Biochemist: A cysteine sits among the hydrophobic side chains of this site on our target, an anti-sigma factor antagonist.

The target sequence is: MRQGHRADHLTLTRSAADPGPPPVVRETGDSVVVELDGEIDILALQRMTPLLDTVAAGPYRVVAVDLTATTFLDCSGLTLLVRASRRTRARGARTTVVCRHPLTLRIIDVAGLTETLTPVPTLHEALR

The starting minibinder, 89 residues long, is: SREEYEELDRWLDEKVKQALDHLLAGDLKKLGKILEEYKERMDKLSDEQIEEFSRMLREYDRIFRSFERAWKFNVEKRKRDGGEGAENQ

Computed backbone of the complex, before any changes:
């Protein structure tokens, strides 16, 4: 047993504020999908930063961030997506966002992020 | 009126763009000023305007609450980081 099993011990004392499962990352062809689920608060976004940094620096032509199962992504979340988009663009790739949530889409539009984040309603469209 | 609605909508749009730019740049002082300007503008609305524009105002209220949470979080984070880097201990 590695030293890393300390996380299992911590679940014995965890509070009701357990953040739940991490985002799901799935490679598909030359692309990658990062699936977010549920309510994404600022602390959850901070924990996601290393993951998004790693994925954005990867060899993928498309990094799709799937927000279908989220209820709302706040402005801190949008800044992380913008950072990811800038990194993928710097290496000749792109970031897309799968989103149908009206308020999130409104924020993307108002903030002028449509070309940066290229929101689309389905994962199929994101991976084209 | 429709003209008042459109003027306020354009003003709010511009403040959202400014707030996001400041948050991305890490300029928390300027972001805080945008939040103050937003609150001042909302405080000046009449009851009739609030009722007439209610849907638009609810959407922007949710947006600006998000910026306020981000601002508070980043101010607190900067205090921790600044204390580590600037502290002469």
């Amino acid at each position: 047993m590695r030293q890393g099993h300390r996380a299992d011990h911590l679940t014995l004392t965890r509070s009701a504020a357990d953040p739940g499962p991490p985002p799901v990352v799935r490679e598909t062809g030359d692309s990658v999908v990062v699936e977010l689920d549920g309510e994404i608060d600022i602390l959850a976004l901070q924990r996601m930063t290393p993951l998004l940094d790693t994925v954005a620096a990867g060899p993928y032509r498309v990094v799709a961030v799937d927000l279908t199962a989220t209820t709302f992504l706040d402005c801190s979340g949008l800044t992380l997506l913008v950072r990811a988009s800038r990194r993928t663009r710097a290496r000749g790739a792109r970031t897309t966002v799968v989103c149908r949530h009206p308020l999130t889409l409104r924020i993307i539009d108002v903030a002028g992020l449509t070309e940066t984040l290229t929101p689309v309603p389905t994962l199929h469209e994101a991976l084209r | 009126s429709r003209e008042e609605y459109e003027e306020l909508d354009r003003w709010l749009d511009e403040k959202v763009k400014q707030a996001l730019d400041h948050l991305l740049a890490g300029d928390l002082k300027k972001l805080g000023k945008i939040l103050e300007e937003y609150k001042e503008r909302m405080d000046k609305l009449s009851d009739e305007q609030i009722e007439e524009f209610s849907r638009m105002l609810r959407e922007y209220d949710r947006i600006f609450r998000s910026f306020e949470r981000a601002w508070k979080f980043n101010v607190e984070k900067r205090k921790r980081d600044g204390g580590e880097g600037a502290e002469n201990q």

How do the two meet?

Structural biologist: The binder's first and third helices lie against a mostly helical surface that includes that cysteine, the target's Cys75. All structures here are computed, so every effect on binding is a prediction rather than a measurement.

Biochemist: What happens on changing the binder's leucine 24 to alanine?

Structural biologist: That is predicted to impair binding. Leu24, on the first helix, rests against the target's Thr79 and Val82, whereas the variant has no reliable placement. Alanine is probably too short to cover that patch.

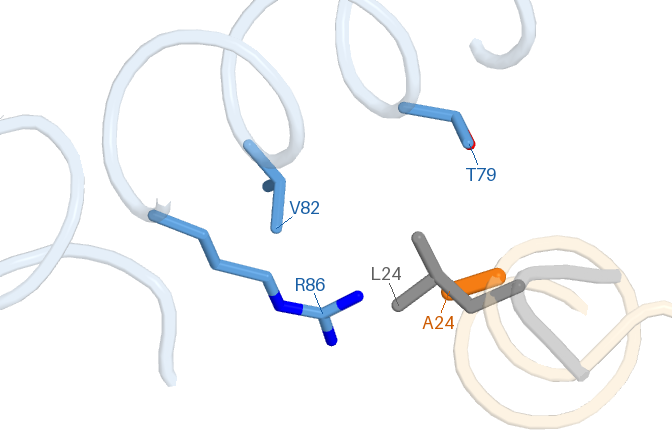
Leucine 24 to alanine, with the old side chain gray, the new one orange, and target residues Thr79, Val82 and Arg86 blue. These views use one predicted model apiece and draw its polar contacts as dashes; only those that persist from model to model count as bonds in the text.

Biochemist: And valine 16 to tyrosine, on the same helix?

Structural biologist: By the model, the design is less likely to bind. Val16 touches the target's Val110, and with tyrosine the binder's position becomes uncertain. The ring may need more room than this spot offers.

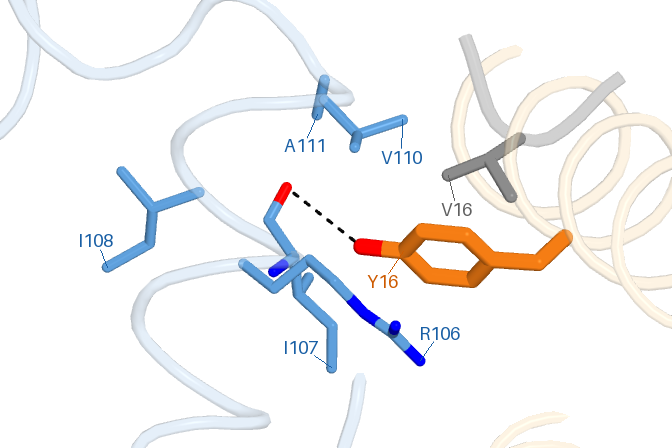
Valine 16 to tyrosine, beside target residues Ile107, Val110 and Ala111.

Biochemist: What about leucine 20 to methionine?

Structural biologist: This step is predicted to improve binding greatly, and it gives us a new working design. Met20 keeps leucine's contacts with the target's Ala111 and Leu113 and also reaches Cys75 and Leu78. Its longer, flexible chain seems to fit better between those hydrophobic groups. Elsewhere, the binder's Ser66 picks up the target's Phe72.

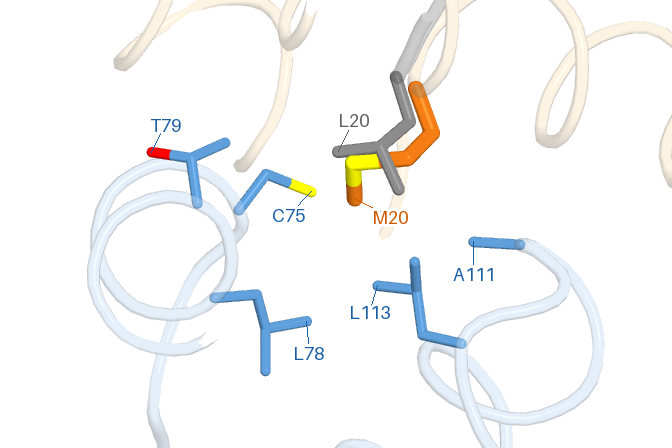
Leucine 20 to methionine, among target residues Cys75, Leu78, Ala111 and Leu113.

Biochemist: On the third helix, how does phenylalanine 67 to isoleucine fare?

Structural biologist: The model makes binding less likely. Phe67 lies against the target's Cys75, which isoleucine only grazes. The binder's Met20 also loses target residues Leu78 and Leu113, and its Leu23 loses Thr79, so the ring may help seat the neighboring helix.

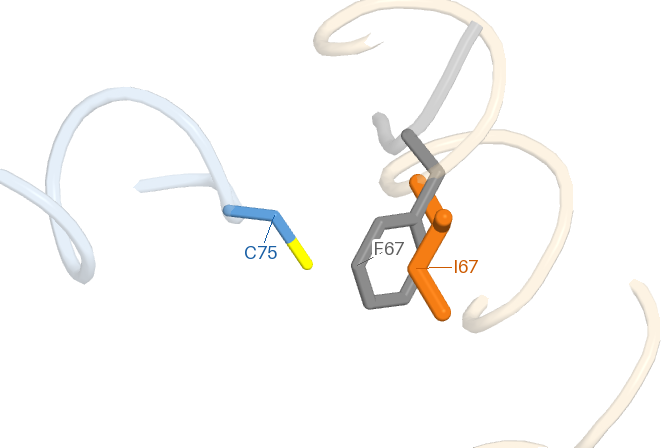
Phenylalanine 67 to isoleucine, next to the target's Cys75.

Biochemist: Suppose we change leucine 23 to asparagine.

Structural biologist: That is predicted to impair binding severely. Leu23, on the first helix, covers the target's Cys75 and Thr79, and no convincing complex emerges with asparagine. A polar amide is presumably a poor substitute for that nonpolar cover.

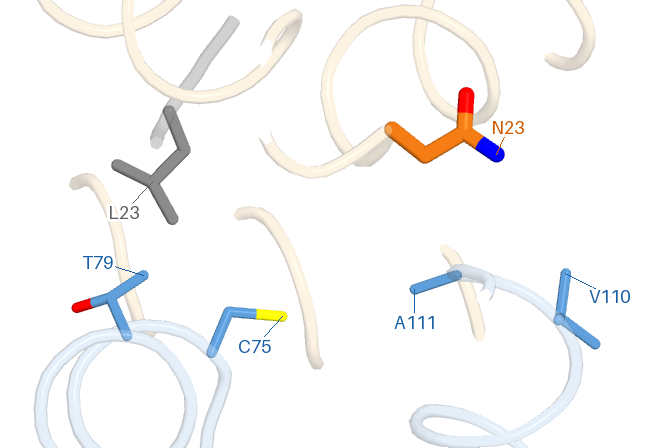
Leucine 23 to asparagine, overlaid on the earlier design's pose near target residues Cys75 and Thr79.

Biochemist: What does serine 66 to arginine do?

Structural biologist: It makes binding more likely, by the model, and joins Met20 in the working design. Serine, on the third helix, touches the target's Phe72, Asp74 and Cys75 and hydrogen bonds to the Cys75 backbone. Arginine keeps Phe72, reaches Leu103 and Ile107, and bonds to the Leu73 backbone instead. Its long stem and polar tip appear to suit this mixed surface.

The binder also shifts. Its Val16, Arg69 and Asn74 gain contacts with the target's Ala111, Phe72 and Ser76, respectively. Meanwhile its Asp9 and Tyr60 lose polar links to the target's Arg106, and its Asp13 draws away from Val110.

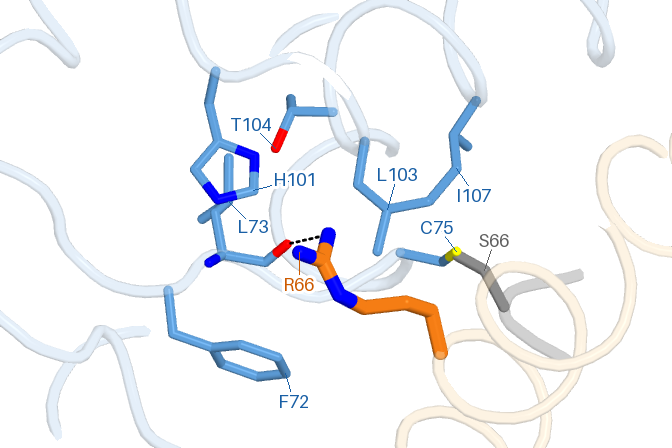
Serine 66 to arginine, with target residues Phe72, Leu73, Cys75, Leu103 and Ile107.

Biochemist: And glutamate 59 to phenylalanine, earlier on that helix?

Structural biologist: The variant is far less likely to bind, by the model. Glutamate only brushes the target's Arg106, while the ring presses on Leu103 and Arg106. But the binder moves, and its Val16 and Lys17 lose the target's Ala111. The local gain may come at the expense of the overall fit.

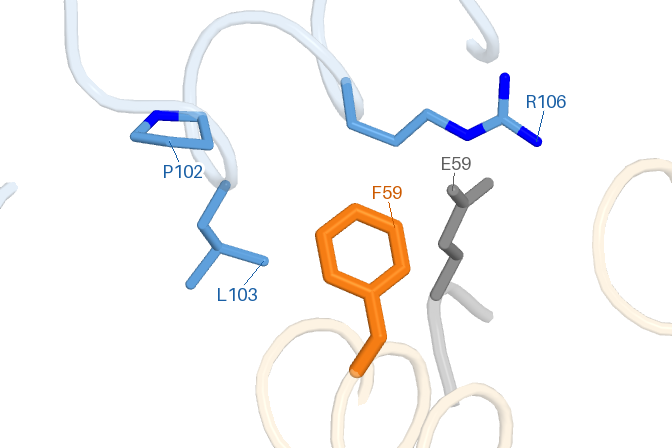
Glutamate 59 to phenylalanine, near target residues Pro102, Leu103 and Arg106.

Biochemist: How about arginine 69 to lysine?

Structural biologist: Predicted binding is about the same, so arginine stays. Both third-helix side chains touch the target's Phe72, but lysine lacks the salt bridge to Glu39. The binder's Asp13 and Glu59 gain contacts with target residues Val110 and Arg106, which might compensate, or the bridge may simply matter little.

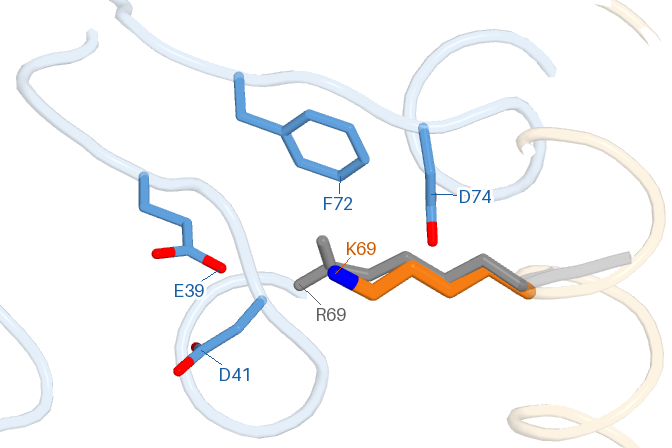
Arginine 69 to lysine, with target residues Glu39, Asp41, Phe72 and Asp74.

Biochemist: What comes of glutamate 76 to aspartate?

Structural biologist: It leaves predicted binding essentially unchanged and is not kept. Neither residue at this third-helix position holds a steady contact with the target, which probably explains the indifference, although the binder's Asp13 again settles against the target's Val110.

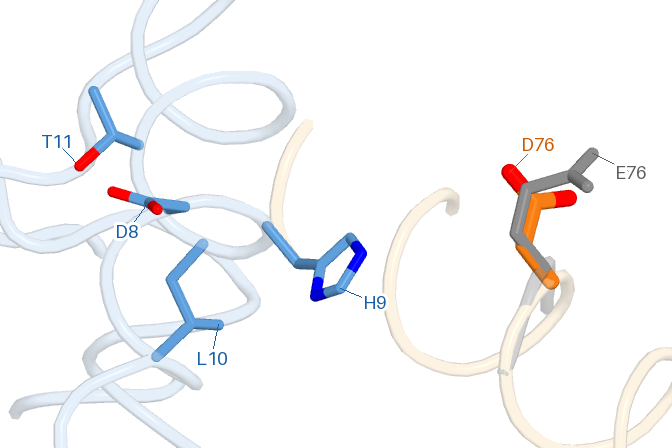
Glutamate 76 to aspartate, shown with target residues Asp8, His9, Leu10 and Thr11.

Biochemist: Back on the first helix, what about aspartate 13 to serine?

Structural biologist: This change is predicted to improve binding, and the working design takes it on. Both side chains merely skim the target's Val110, so the contacts don't explain the gain.

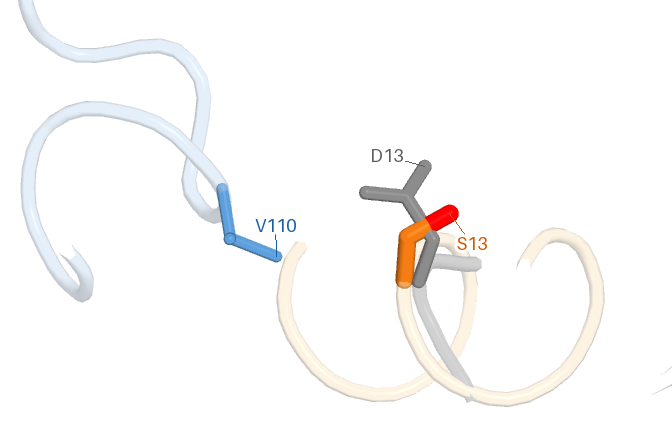
Aspartate 13 to serine, beside the target's Val110.

Biochemist: With Ser13 in place, how does glutamate 59 to phenylalanine fare?

Structural biologist: Again it is predicted to impair binding sharply. Where glutamate hardly meets the target's Arg106, the ring contacts Leu103, Arg106 and Val110. However, the binder's Arg66 loses the target's Leu103 and its bond to the Leu73 backbone, and Arg69 loses Phe72. In both settings, the added bulk seems to unsettle existing contacts.

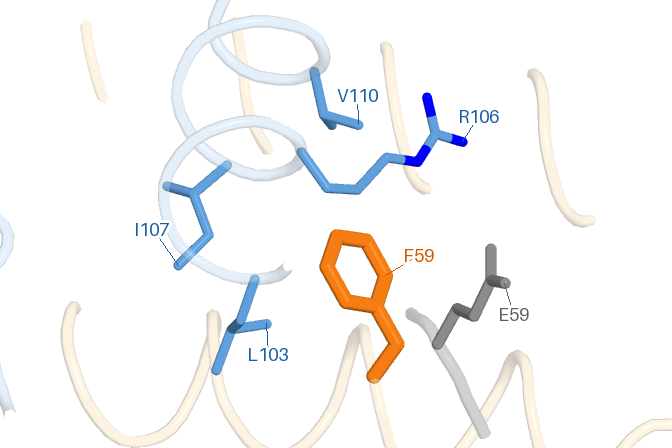
Glutamate 59 to phenylalanine, with target residues Leu103, Arg106, Ile107 and Val110.

Biochemist: And lysine 17 to phenylalanine?

Structural biologist: Binding becomes much less likely, by the model. Lys17, on the first helix, leans on the target's Ala111. With phenylalanine the binder shifts, and the ring scarcely reaches Val110 or Ala111. A flexible chain may lie along this surface more easily than a rigid ring.

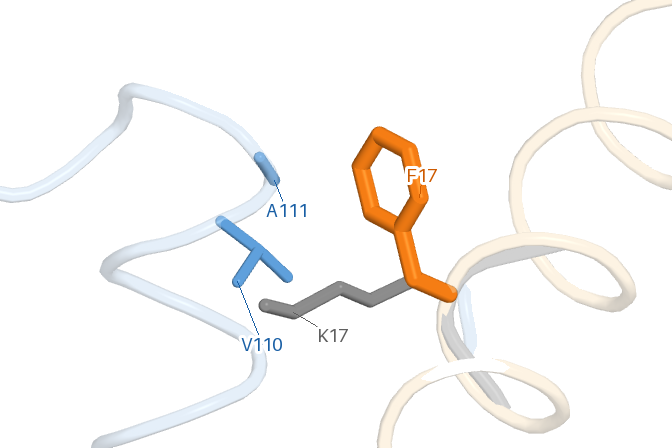
Lysine 17 to phenylalanine, with the old binder overlaid on the new pose near target residues Val110 and Ala111.

Biochemist: What is the effect of methionine 20 to glutamine?

Structural biologist: The step is predicted to impair binding greatly. Met20 nestles against the target's Leu78, Ala111 and Leu113, while the variant cannot be placed with confidence. Glutamine has similar reach, so methionine's advantage over leucine probably depends on being nonpolar as well as long.

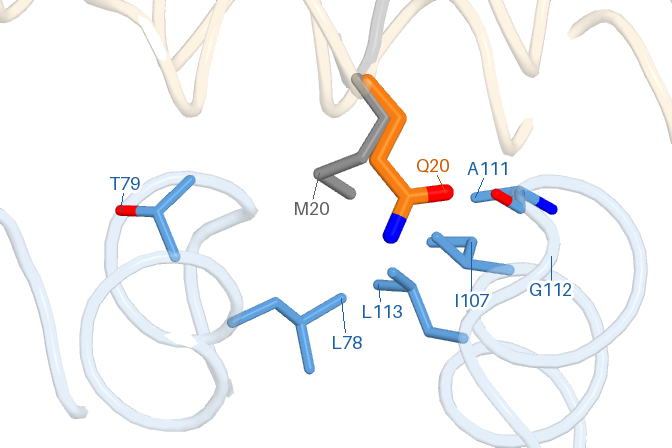
Methionine 20 to glutamine, overlaid on the earlier design's pose among target residues Leu78, Ala111 and Leu113.

Biochemist: How does leucine 23 to alanine compare with the working design?

Structural biologist: By the model, it is far less likely to bind. Of leucine's target partners, alanine loses Cys75 and only grazes Thr79. The hydrogen bond from the binder's Asn74 to the target's Ser76 also disappears. Together with the asparagine result, this suggests a need for both size and hydrophobicity.

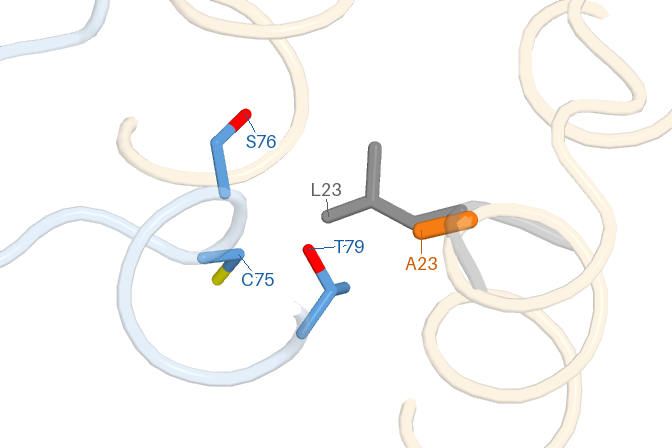
Leucine 23 to alanine, beside target residues Cys75, Ser76 and Thr79.

Biochemist: What about arginine 69 to valine?

Structural biologist: Predicted binding holds roughly level, and the working design keeps arginine. Valine gives up the salt bridge to the target's Glu39 and the contact with Phe72, just brushing Asp74. As with lysine, the bridge looks dispensable.

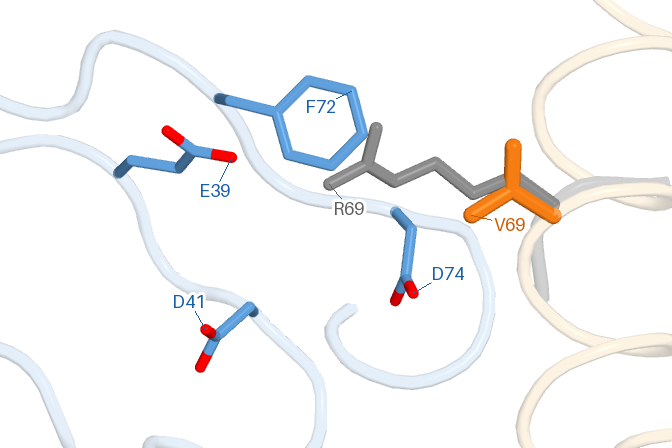
Arginine 69 to valine, with target residues Glu39, Phe72 and Asp74.

Biochemist: And valine 16 to tryptophan?

Structural biologist: That is predicted to impair binding heavily. Valine fits against the target's Val110 and Ala111, but tryptophan leaves the binder without a dependable orientation. As with tyrosine, crowding is the likely cause.

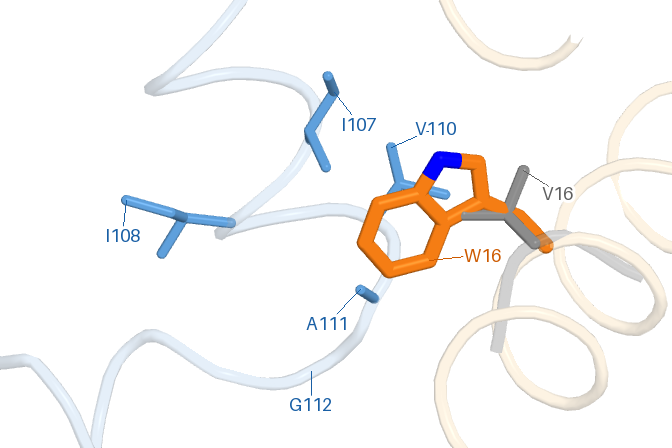
Valine 16 to tryptophan, overlaid on the earlier design's pose near target residues Ile107, Val110 and Ala111.

Biochemist: Which design comes out best overall?

Structural biologist: The one combining leucine 20 to methionine, serine 66 to arginine and aspartate 13 to serine. By the model, it is far more likely to bind than the start, and its interface is predicted with confidence.

Its sequence is: SREEYEELDRWLSEKVKQAMDHLLAGDLKKLGKILEEYKERMDKLSDEQIEEFSRMLREYDRIFRRFERAWKFNVEKRKRDGGEGAENQ

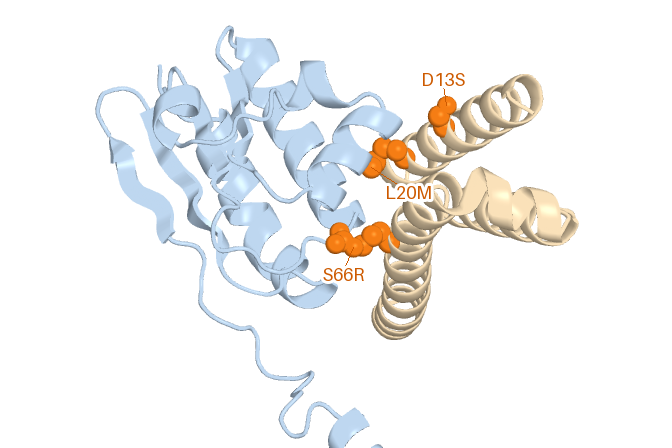
The whole final complex, with the target pale blue, the binder pale orange, and side chains that differ from the start as orange spheres.

Biochemist: So what does this target want from a binder?

Structural biologist: The predictions favor closely fitted nonpolar side chains on the binder's first helix: compact Val16 against the target's Val110 and Ala111, flexible Met20 reaching Leu78 and Leu113, and leucines at 23 and 24 covering Cys75, Thr79 and Val82. On the third helix, they favor Phe67 over the target's cysteine and Arg66 spanning Phe72, Leu103 and Ile107 while bonding to the Leu73 backbone.

Serine is preferred to aspartate at binder position 13, for unclear reasons, while 69 and 76 tolerate the changes tried. The predictions argue against polar amides at 20 and 23, trimming 23 or 24 to alanine, and aromatic rings at 16, 17 or 59, even where a ring adds contacts of its own.